The target is an autophagy-related protein from Euplotes crassus. Its binding site is an exposed strand edge flanked by hydrophobic side chains and basic residues.

Target sequence: MEDYKSGPLATRKAASKKATDKFPSKIPIICQKSTSSVLPSLAKSKFLIPKSLEVLEFERLIRKRISLDEREAIFFLINGKIMPRKDSTMEQVYEKEKDEDGFLYVIYTEENFIG

Starting minibinder, 80 residues: SKKEKEKEEKEQEKIRDEILKAIEKGDEKKAYKLIKEYFKKFPDESGALNLGDWEVIIPPGKDLEDFMKENFPDWKKKNQ

Folding the sequences together gives this model.
Amino acid sequence: MEDYKSGPLATRKAASKKATDKFPSKIPIICQKSTSSVLPSLAKSKFLIPKSLEVLEFERLIRKRISLDEREAIFFLINGKIMPRKDSTMEQVYEKEKDEDGFLYVIYTEENFIG
Amino acid sequence: SKKEKEKEEKEQEKIRDEILKAIEKGDEKKAYKLIKEYFKKFPDESGALNLGDWEVIIPPGKDLEDFMKENFPDWKKKNQ
């Protein structure tokens, strides 16, 4: 699993800015599996998503990307600890929880993450 | 058809690379044409573009014109 926050802040800010300059109506997201999760990993961790996309819609996309069965649950943790409301837009989550570097950091885990 | 899937995956990657190059050059008309042909050839891929390190997401229920307008603010003016 790659640690995207290990580099200098200025370099990370430049990366997020370059992405949003190319796609001004998208939000830059780093989405990775929780280190303790048994779920499949994503092939790529960097996403540019529409601001209007709901959290639920992003969950469905990730579920499809990791070929997760419809019966299996997936949970998102923003900044490793905050579960967003499923009916929130990703823009609402982004503006409230984005990192100083301009990325929104999301991990995903199976439904037993608290047990 | 394992060989057919591998050939299709290689073709998909080639077209995606061309799309990325067009976007990097700011050639929005070429990017639009290539994206349109990509989804025509590979309709099951219509929700995402794998461009370099990035997954660029097209929301469900939106077409390519909505994507271009949303991401390239001058798109409609250039194509009127």

All structures here are computed, and each reported effect is a model's assessment of the interface, not a measurement.

The binder's second strand pairs with the target's edge, Glu55 making backbone hydrogen bonds to target Lys46 and Leu48, and Ile57 to target Leu48. This design is the first running best.

The first mutant combines Glu37Lys, Asp44Asn and Val56Asp. Strand residue Val56 rests on target Phe23 and Leu48, Asp44 grazes target Lys64, and Glu37 has no steady contact. Applied to the running best, the set is predicted to disfavor binding. No reliable pose emerges, plausibly because a charge now faces hydrophobic surface.

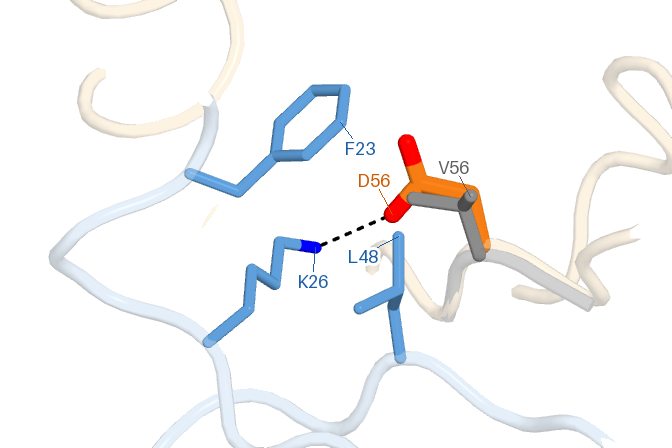
Val56Asp, with the old side chain gray, the new one orange, and target Phe23, Lys26 and Leu48 blue. The close-ups each come from a single predicted structure, whose polar contacts are dashed; the text follows the consensus of the predictions, so the two can differ.

Glu24Tyr changes a first-helix residue that brushes target Lys22, while Phe72Asn and Pro73Trp alter loop residues without steady contacts. Upon these substitutions, the complex is predicted to form less readily. Its geometry is uncertain, and the original contacts do not explain the loss.

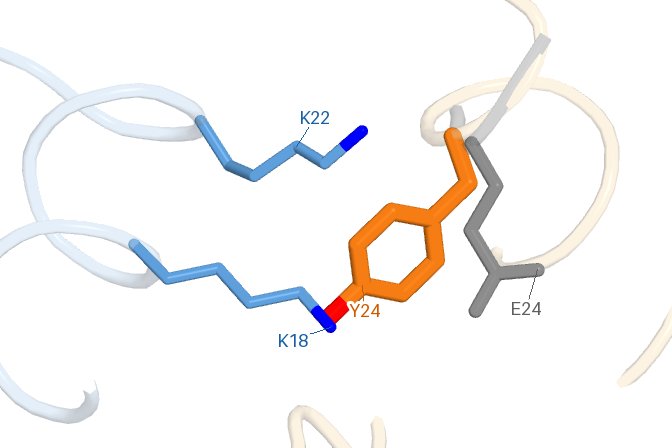
Glu24Tyr laid onto the earlier pose, beside target Lys18 and Lys22.

In the mutant with Ile23Met, Asn50Tyr and Phe72Lys, the replaced isoleucine lies against target Phe23 and the asparagine skims target Lys44. With these in place, predicted binding is weaker than for the running best. The binder cannot be placed confidently; reshaping either contact could be responsible.

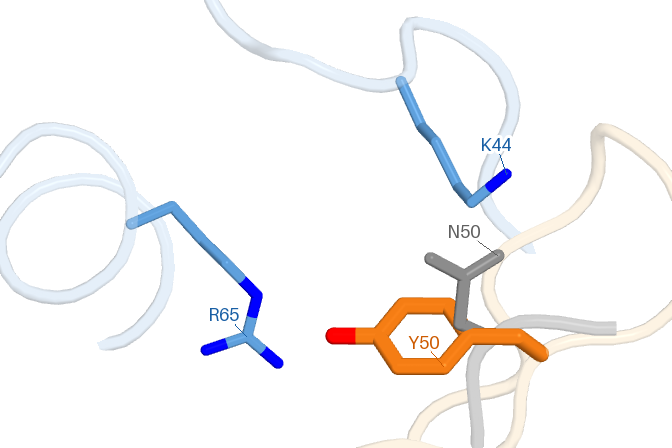
Asn50Tyr with target Lys44 and Arg65.

Ile23Ala shortens the same helix residue, while Asp53Asn and Glu55Asn neutralize the salt-bridge partners of target Lys46 and Arg65, respectively. The predicted verdict is an impaired binder. New contacts are unresolved, but lost charge pairing is a reasonable explanation.

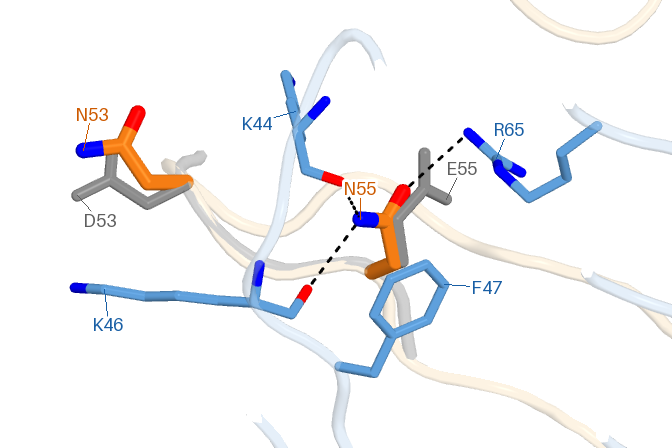
Glu55Asn and Asp53Asn with target Lys44, Lys46, Phe47 and Arg65.

Trp54Gln, Ile57Gln and Glu70Asp come next. Trp54 nestles among target Ala19, Pro28, Lys46, Phe47, Leu48 and Phe103; Ile57 meets target Phe47, Ile49, Pro50 and Leu61; third-helix Glu70 touches target Ser25. Applied together, the substitutions disfavor modelled binding. No dependable pose results, and polar amides probably suit the strand's hydrophobic surroundings poorly.

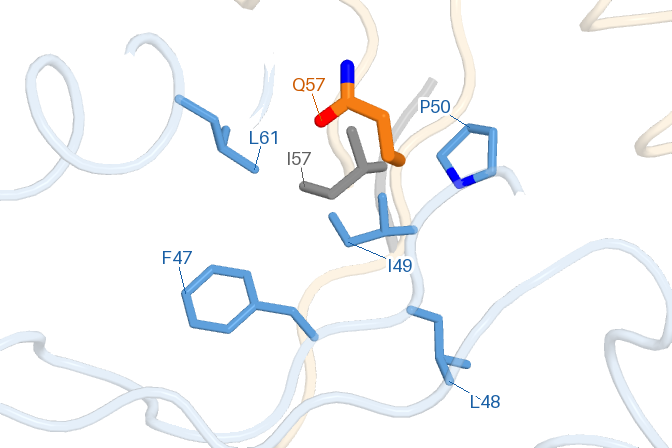
Ile57Gln with target Phe47, Leu48, Ile49, Pro50 and Leu61.

Ala48Met enlarges a first-strand residue just reaching target Arg65, while Asp53Met and Glu70Leu replace the acids beside target Lys46 and Ser25. Upon this change, the modelled complex forms less readily. Its arrangement is unclear, though losing the Asp53 salt bridge may contribute.

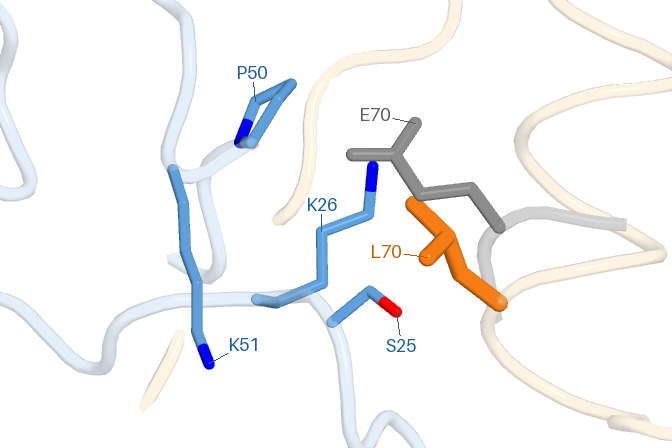
Glu70Leu overlaid on the earlier pose, with target Ser25, Lys26, Pro50 and Lys51.

Ile23Thr, Glu55Asp and Ile57Glu alter contacts with target Phe23, Arg65 and the Ile49 patch, respectively. With them in place, binding is expected to be weaker than for the running best. There is no trustworthy pose; burying a carboxylate at 57 is likely costly, and aspartate may reach the arginine less easily.

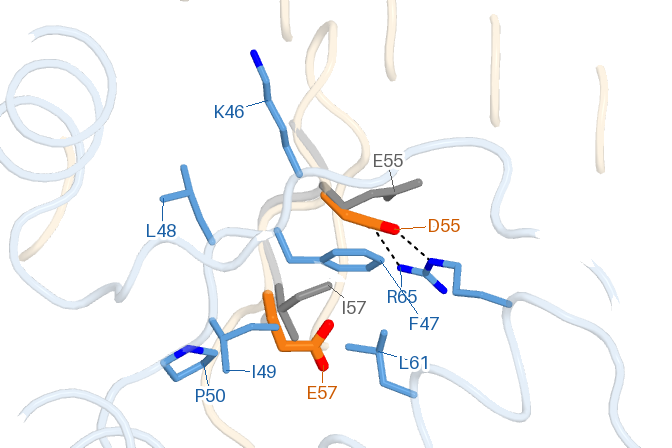
Ile57Glu and Glu55Asp with target Phe47, Ile49, Leu61 and Arg65.

Ile23Val, Phe67Met and Glu70Phe change helical residues lying against target Phe23, Lys26 and Ser25, respectively. This mutant is computed to be an impaired binder. Its placement is uncertain, but because the strand sequence is untouched, the result suggests that the flanking helices also matter.

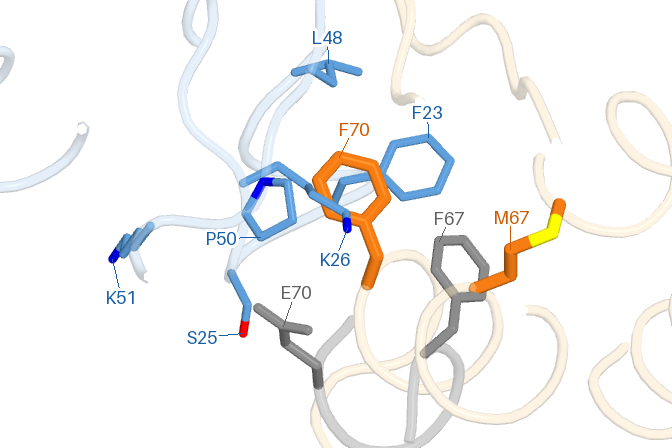
Glu70Phe and Phe67Met superimposed on the earlier pose, with target Phe23, Ser25 and Lys26.

Asp53Trp replaces the acid paired with target Lys46, while Trp54Met and Ile57Leu reshape the strand's hydrophobic contacts. Applied to the running best, still the starting design, they are predicted to disfavor binding. Without a reliable pose, lost charge pairing cannot be separated from poorer fit.

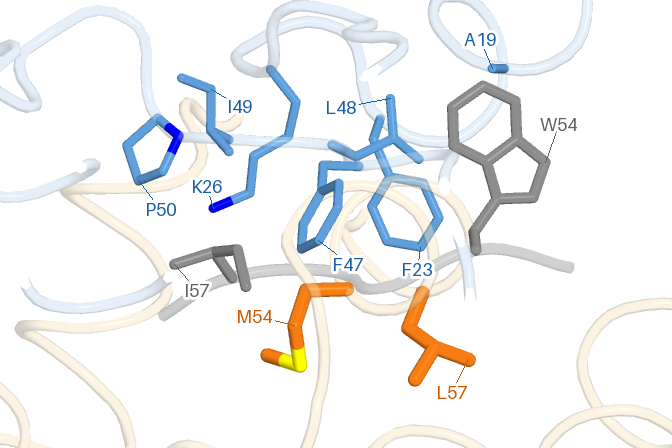
Trp54Met and Ile57Leu laid onto the earlier pose, with target Ala19, Phe47, Leu48 and Ile49.

Trp54Leu, Val56Leu and Asn71Met affect a cluster around target Phe23 and Leu48: the tryptophan touches the leucine, the asparagine the phenylalanine, and the valine both. Upon these substitutions, the complex is predicted to form more readily, and the mutant becomes the running best.

Leu54 keeps only target Lys46 and Leu48, Leu56 adds target Lys26, and Met71 lies on target Phe23. Elsewhere, binder Glu45 gains a salt bridge to target Lys64, Asp63 a hydrogen bond to target Ser52, and Glu70 contact with target Phe23, while Ile57 loses its backbone bond to target Lys26. Better hydrophobic coverage of the phenylalanine may outweigh the smaller footprint at 54, although no substitution is tested alone.

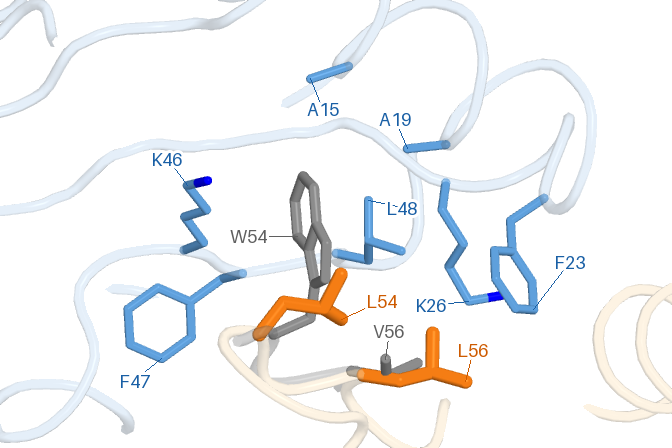
Trp54Leu and Val56Leu with target Phe23, Lys26, Lys46 and Leu48.

On this background come Gln12Glu, Glu55Met and Lys62Arg. Glu55 lies against target Lys44 and Phe47 and pairs with Arg65, whereas Gln12 and Lys62 only graze target Lys64 and Ser52. With the substitutions in place, predicted binding is far weaker than for the running best. No clear pose emerges; the missing salt bridge is a likely contributor.

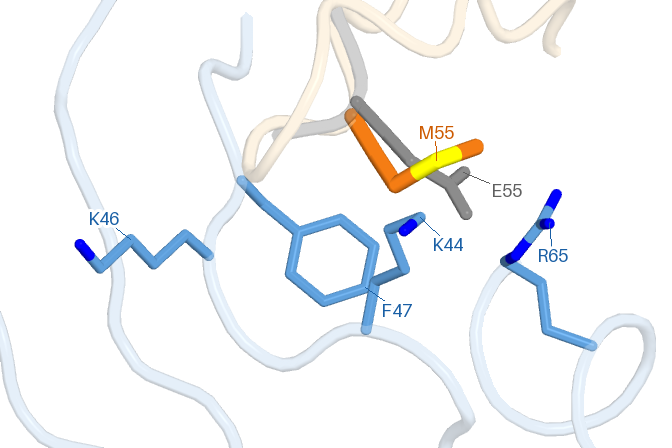
Glu55Met with target Lys44, Lys46, Phe47 and Arg65.

Glu55Pro and Ile57Phe replace the strand-pairing residues, and Glu70Gln changes an acid now hydrogen-bonded to target Ser25 and paired with Lys26. Applied together, they strongly disfavor modelled binding. New contacts cannot be assigned, but proline lacks the backbone NH used in pairing, and phenylalanine may crowd the isoleucine's site.

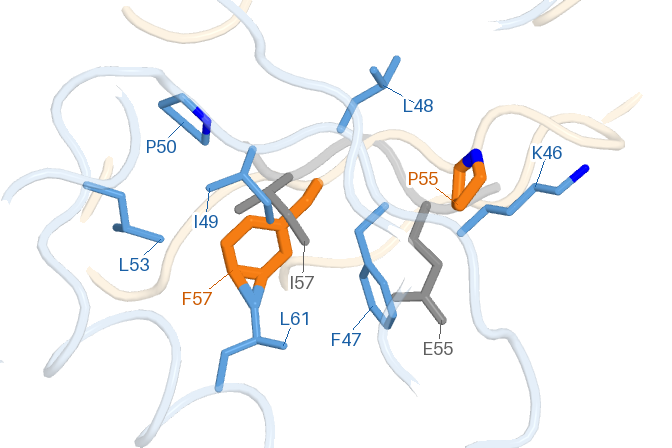
Ile57Phe and Glu55Pro with target Lys46, Phe47, Leu48, Ile49 and Leu61.

Ala22Leu changes a helix residue without steady contact, while Glu45Gln and Glu55Gln neutralize the partners of target Lys64 and Arg65. Upon this change, the complex is expected to form much less readily. Its structure is unresolved; lost charge attraction may combine with disturbed packing inside the binder.

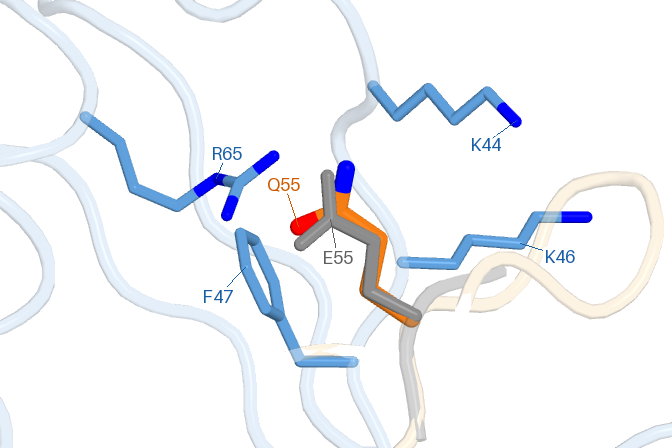
Glu55Gln with target Lys44, Lys46, Phe47 and Arg65.

Leu51Tyr, Leu54Asn and Glu70Asp alter, respectively, a glancing contact with target Phe23, packing against target Lys46 and Leu48, and the network around target Ser25. The computed verdict is an impaired binder. No pose is dependable, but polarity at 54 and shorter reach at 70 are plausible causes.

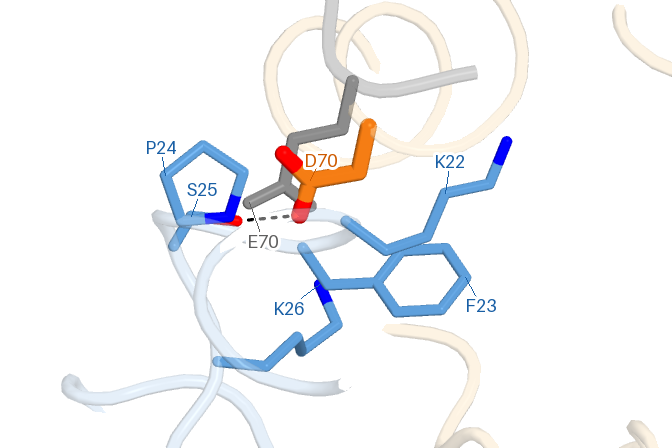
Glu70Asp with target Lys22, Phe23, Pro24, Ser25 and Lys26.

Ile57Met, Lys62Glu and Glu70Tyr replace the branched residue on target Ile49 and Leu61, the lysine near target Ser52, and the acid beside target Ser25. With these in place, modelled binding is much weaker than for the running best. The pose is uncertain; flexible methionine may fit less well, and tyrosine may disrupt the glutamate's polar contacts.

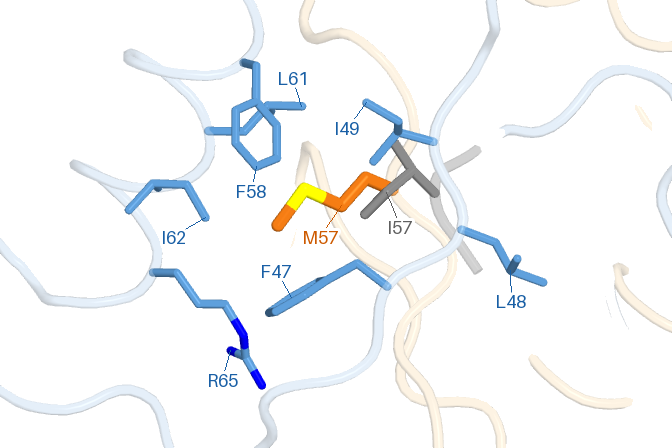
Ile57Met with target Phe47, Ile49, Phe58, Leu61 and Ile62.

Ser46Leu, Ala48Val and Pro59Glu follow. Loop residue Ser46 barely reaches target Leu61, Ala48 skims target Arg65, and Pro59, just beyond the pairing strand, rests on target Pro50. The prediction is a greatly improved binder, which becomes the running best.

Leu46 covers target Leu53 and Leu61, while Val48 remains marginal. Glu59 touches target Pro50 and Leu53 and hydrogen-bonds to Ser52, despite the nearby like charge of target Glu57. Binder Asp63 gives up target Ser52 and takes over the salt bridge to target Lys26 from Glu70. Ile57 regains its backbone bond to that lysine, and Asp66 meets target Ser25. The gain probably reflects wider hydrophobic packing and rearranged polar contacts, with individual contributions unknown.

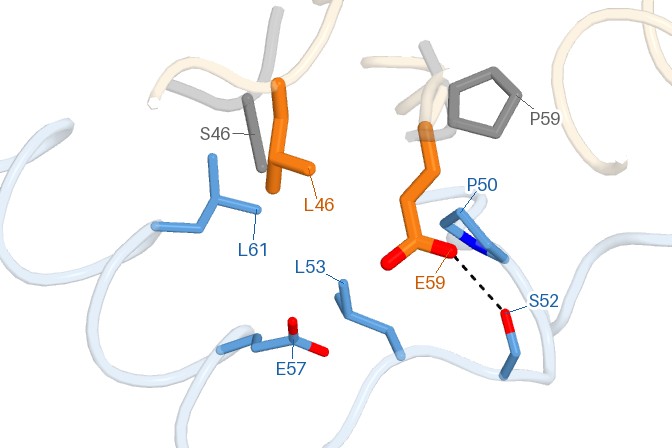
Pro59Glu and Ser46Leu with target Pro50, Ser52, Leu53, Glu57 and Leu61.

Glu45Gln and Glu55Gln again neutralize the partners of target Lys64 and Arg65, now alongside Leu46Met at the contact with target Leu53 and Leu61. Applied to the running best, the set is predicted to disfavor binding. Gln45 still touches target Lys64, Gln55 hydrogen-bonds to target Arg65 and the Lys44 backbone, and Met46 adds target Glu57. Binder Leu51 gains target Phe23, while Glu59 loses its bond to target Ser52. Neutral contacts apparently fail to replace the salt bridges, though methionine may share the cost.

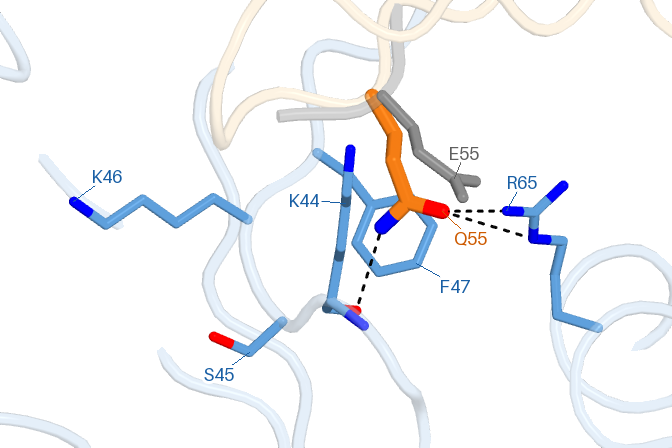
Glu55Gln with target Lys44, Ser45, Lys46, Phe47 and Arg65.

The best design overall carries Ser46Leu, Ala48Val, Trp54Leu, Val56Leu, Pro59Glu and Asn71Met. Its interface is confidently modelled, and its predicted binding is far better than that of the starting design.

Final sequence: SKKEKEKEEKEQEKIRDEILKAIEKGDEKKAYKLIKEYFKKFPDELGVLNLGDLELIIEPGKDLEDFMKEMFPDWKKKNQ

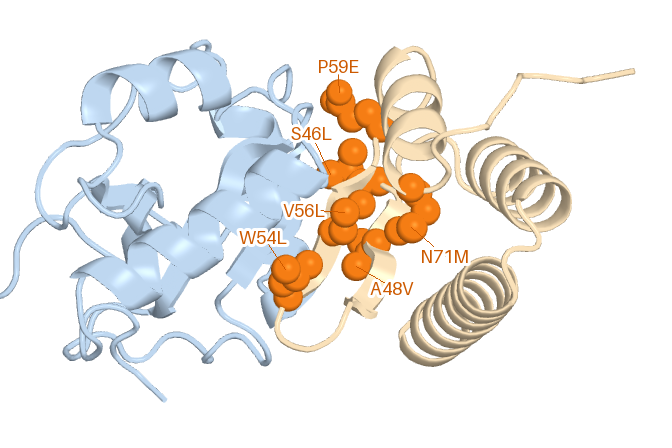
The final complex, with the target pale blue, the binder pale orange, and side chains that differ from the start as orange spheres.

The predictions favor a binder whose strand pairs with target Lys46 and Leu48 through positions 55 and 57, surrounded by hydrophobic side chains. The preferred combination puts Leu54, Leu56 and Met71 over target Leu48 and Phe23, Ile57 against target Ile49 and Leu61, and Leu46 on target Leu53 and Leu61. Around this core, binder Glu45, Asp53, Glu55 and Asp63 pair with target Lys64, Lys46, Arg65 and Lys26, respectively, while Glu59 and Glu70 hydrogen-bond to target Ser52 and Ser25.

Because every mutant carries several substitutions, the cautions are inferences. The predictions argue against polar or charged side chains at binder positions 54, 56 and 57, proline within the pairing strand, neutralizing the acids at 45, 53 and 55, and replacing Ile57 or Glu70 even with similar residues.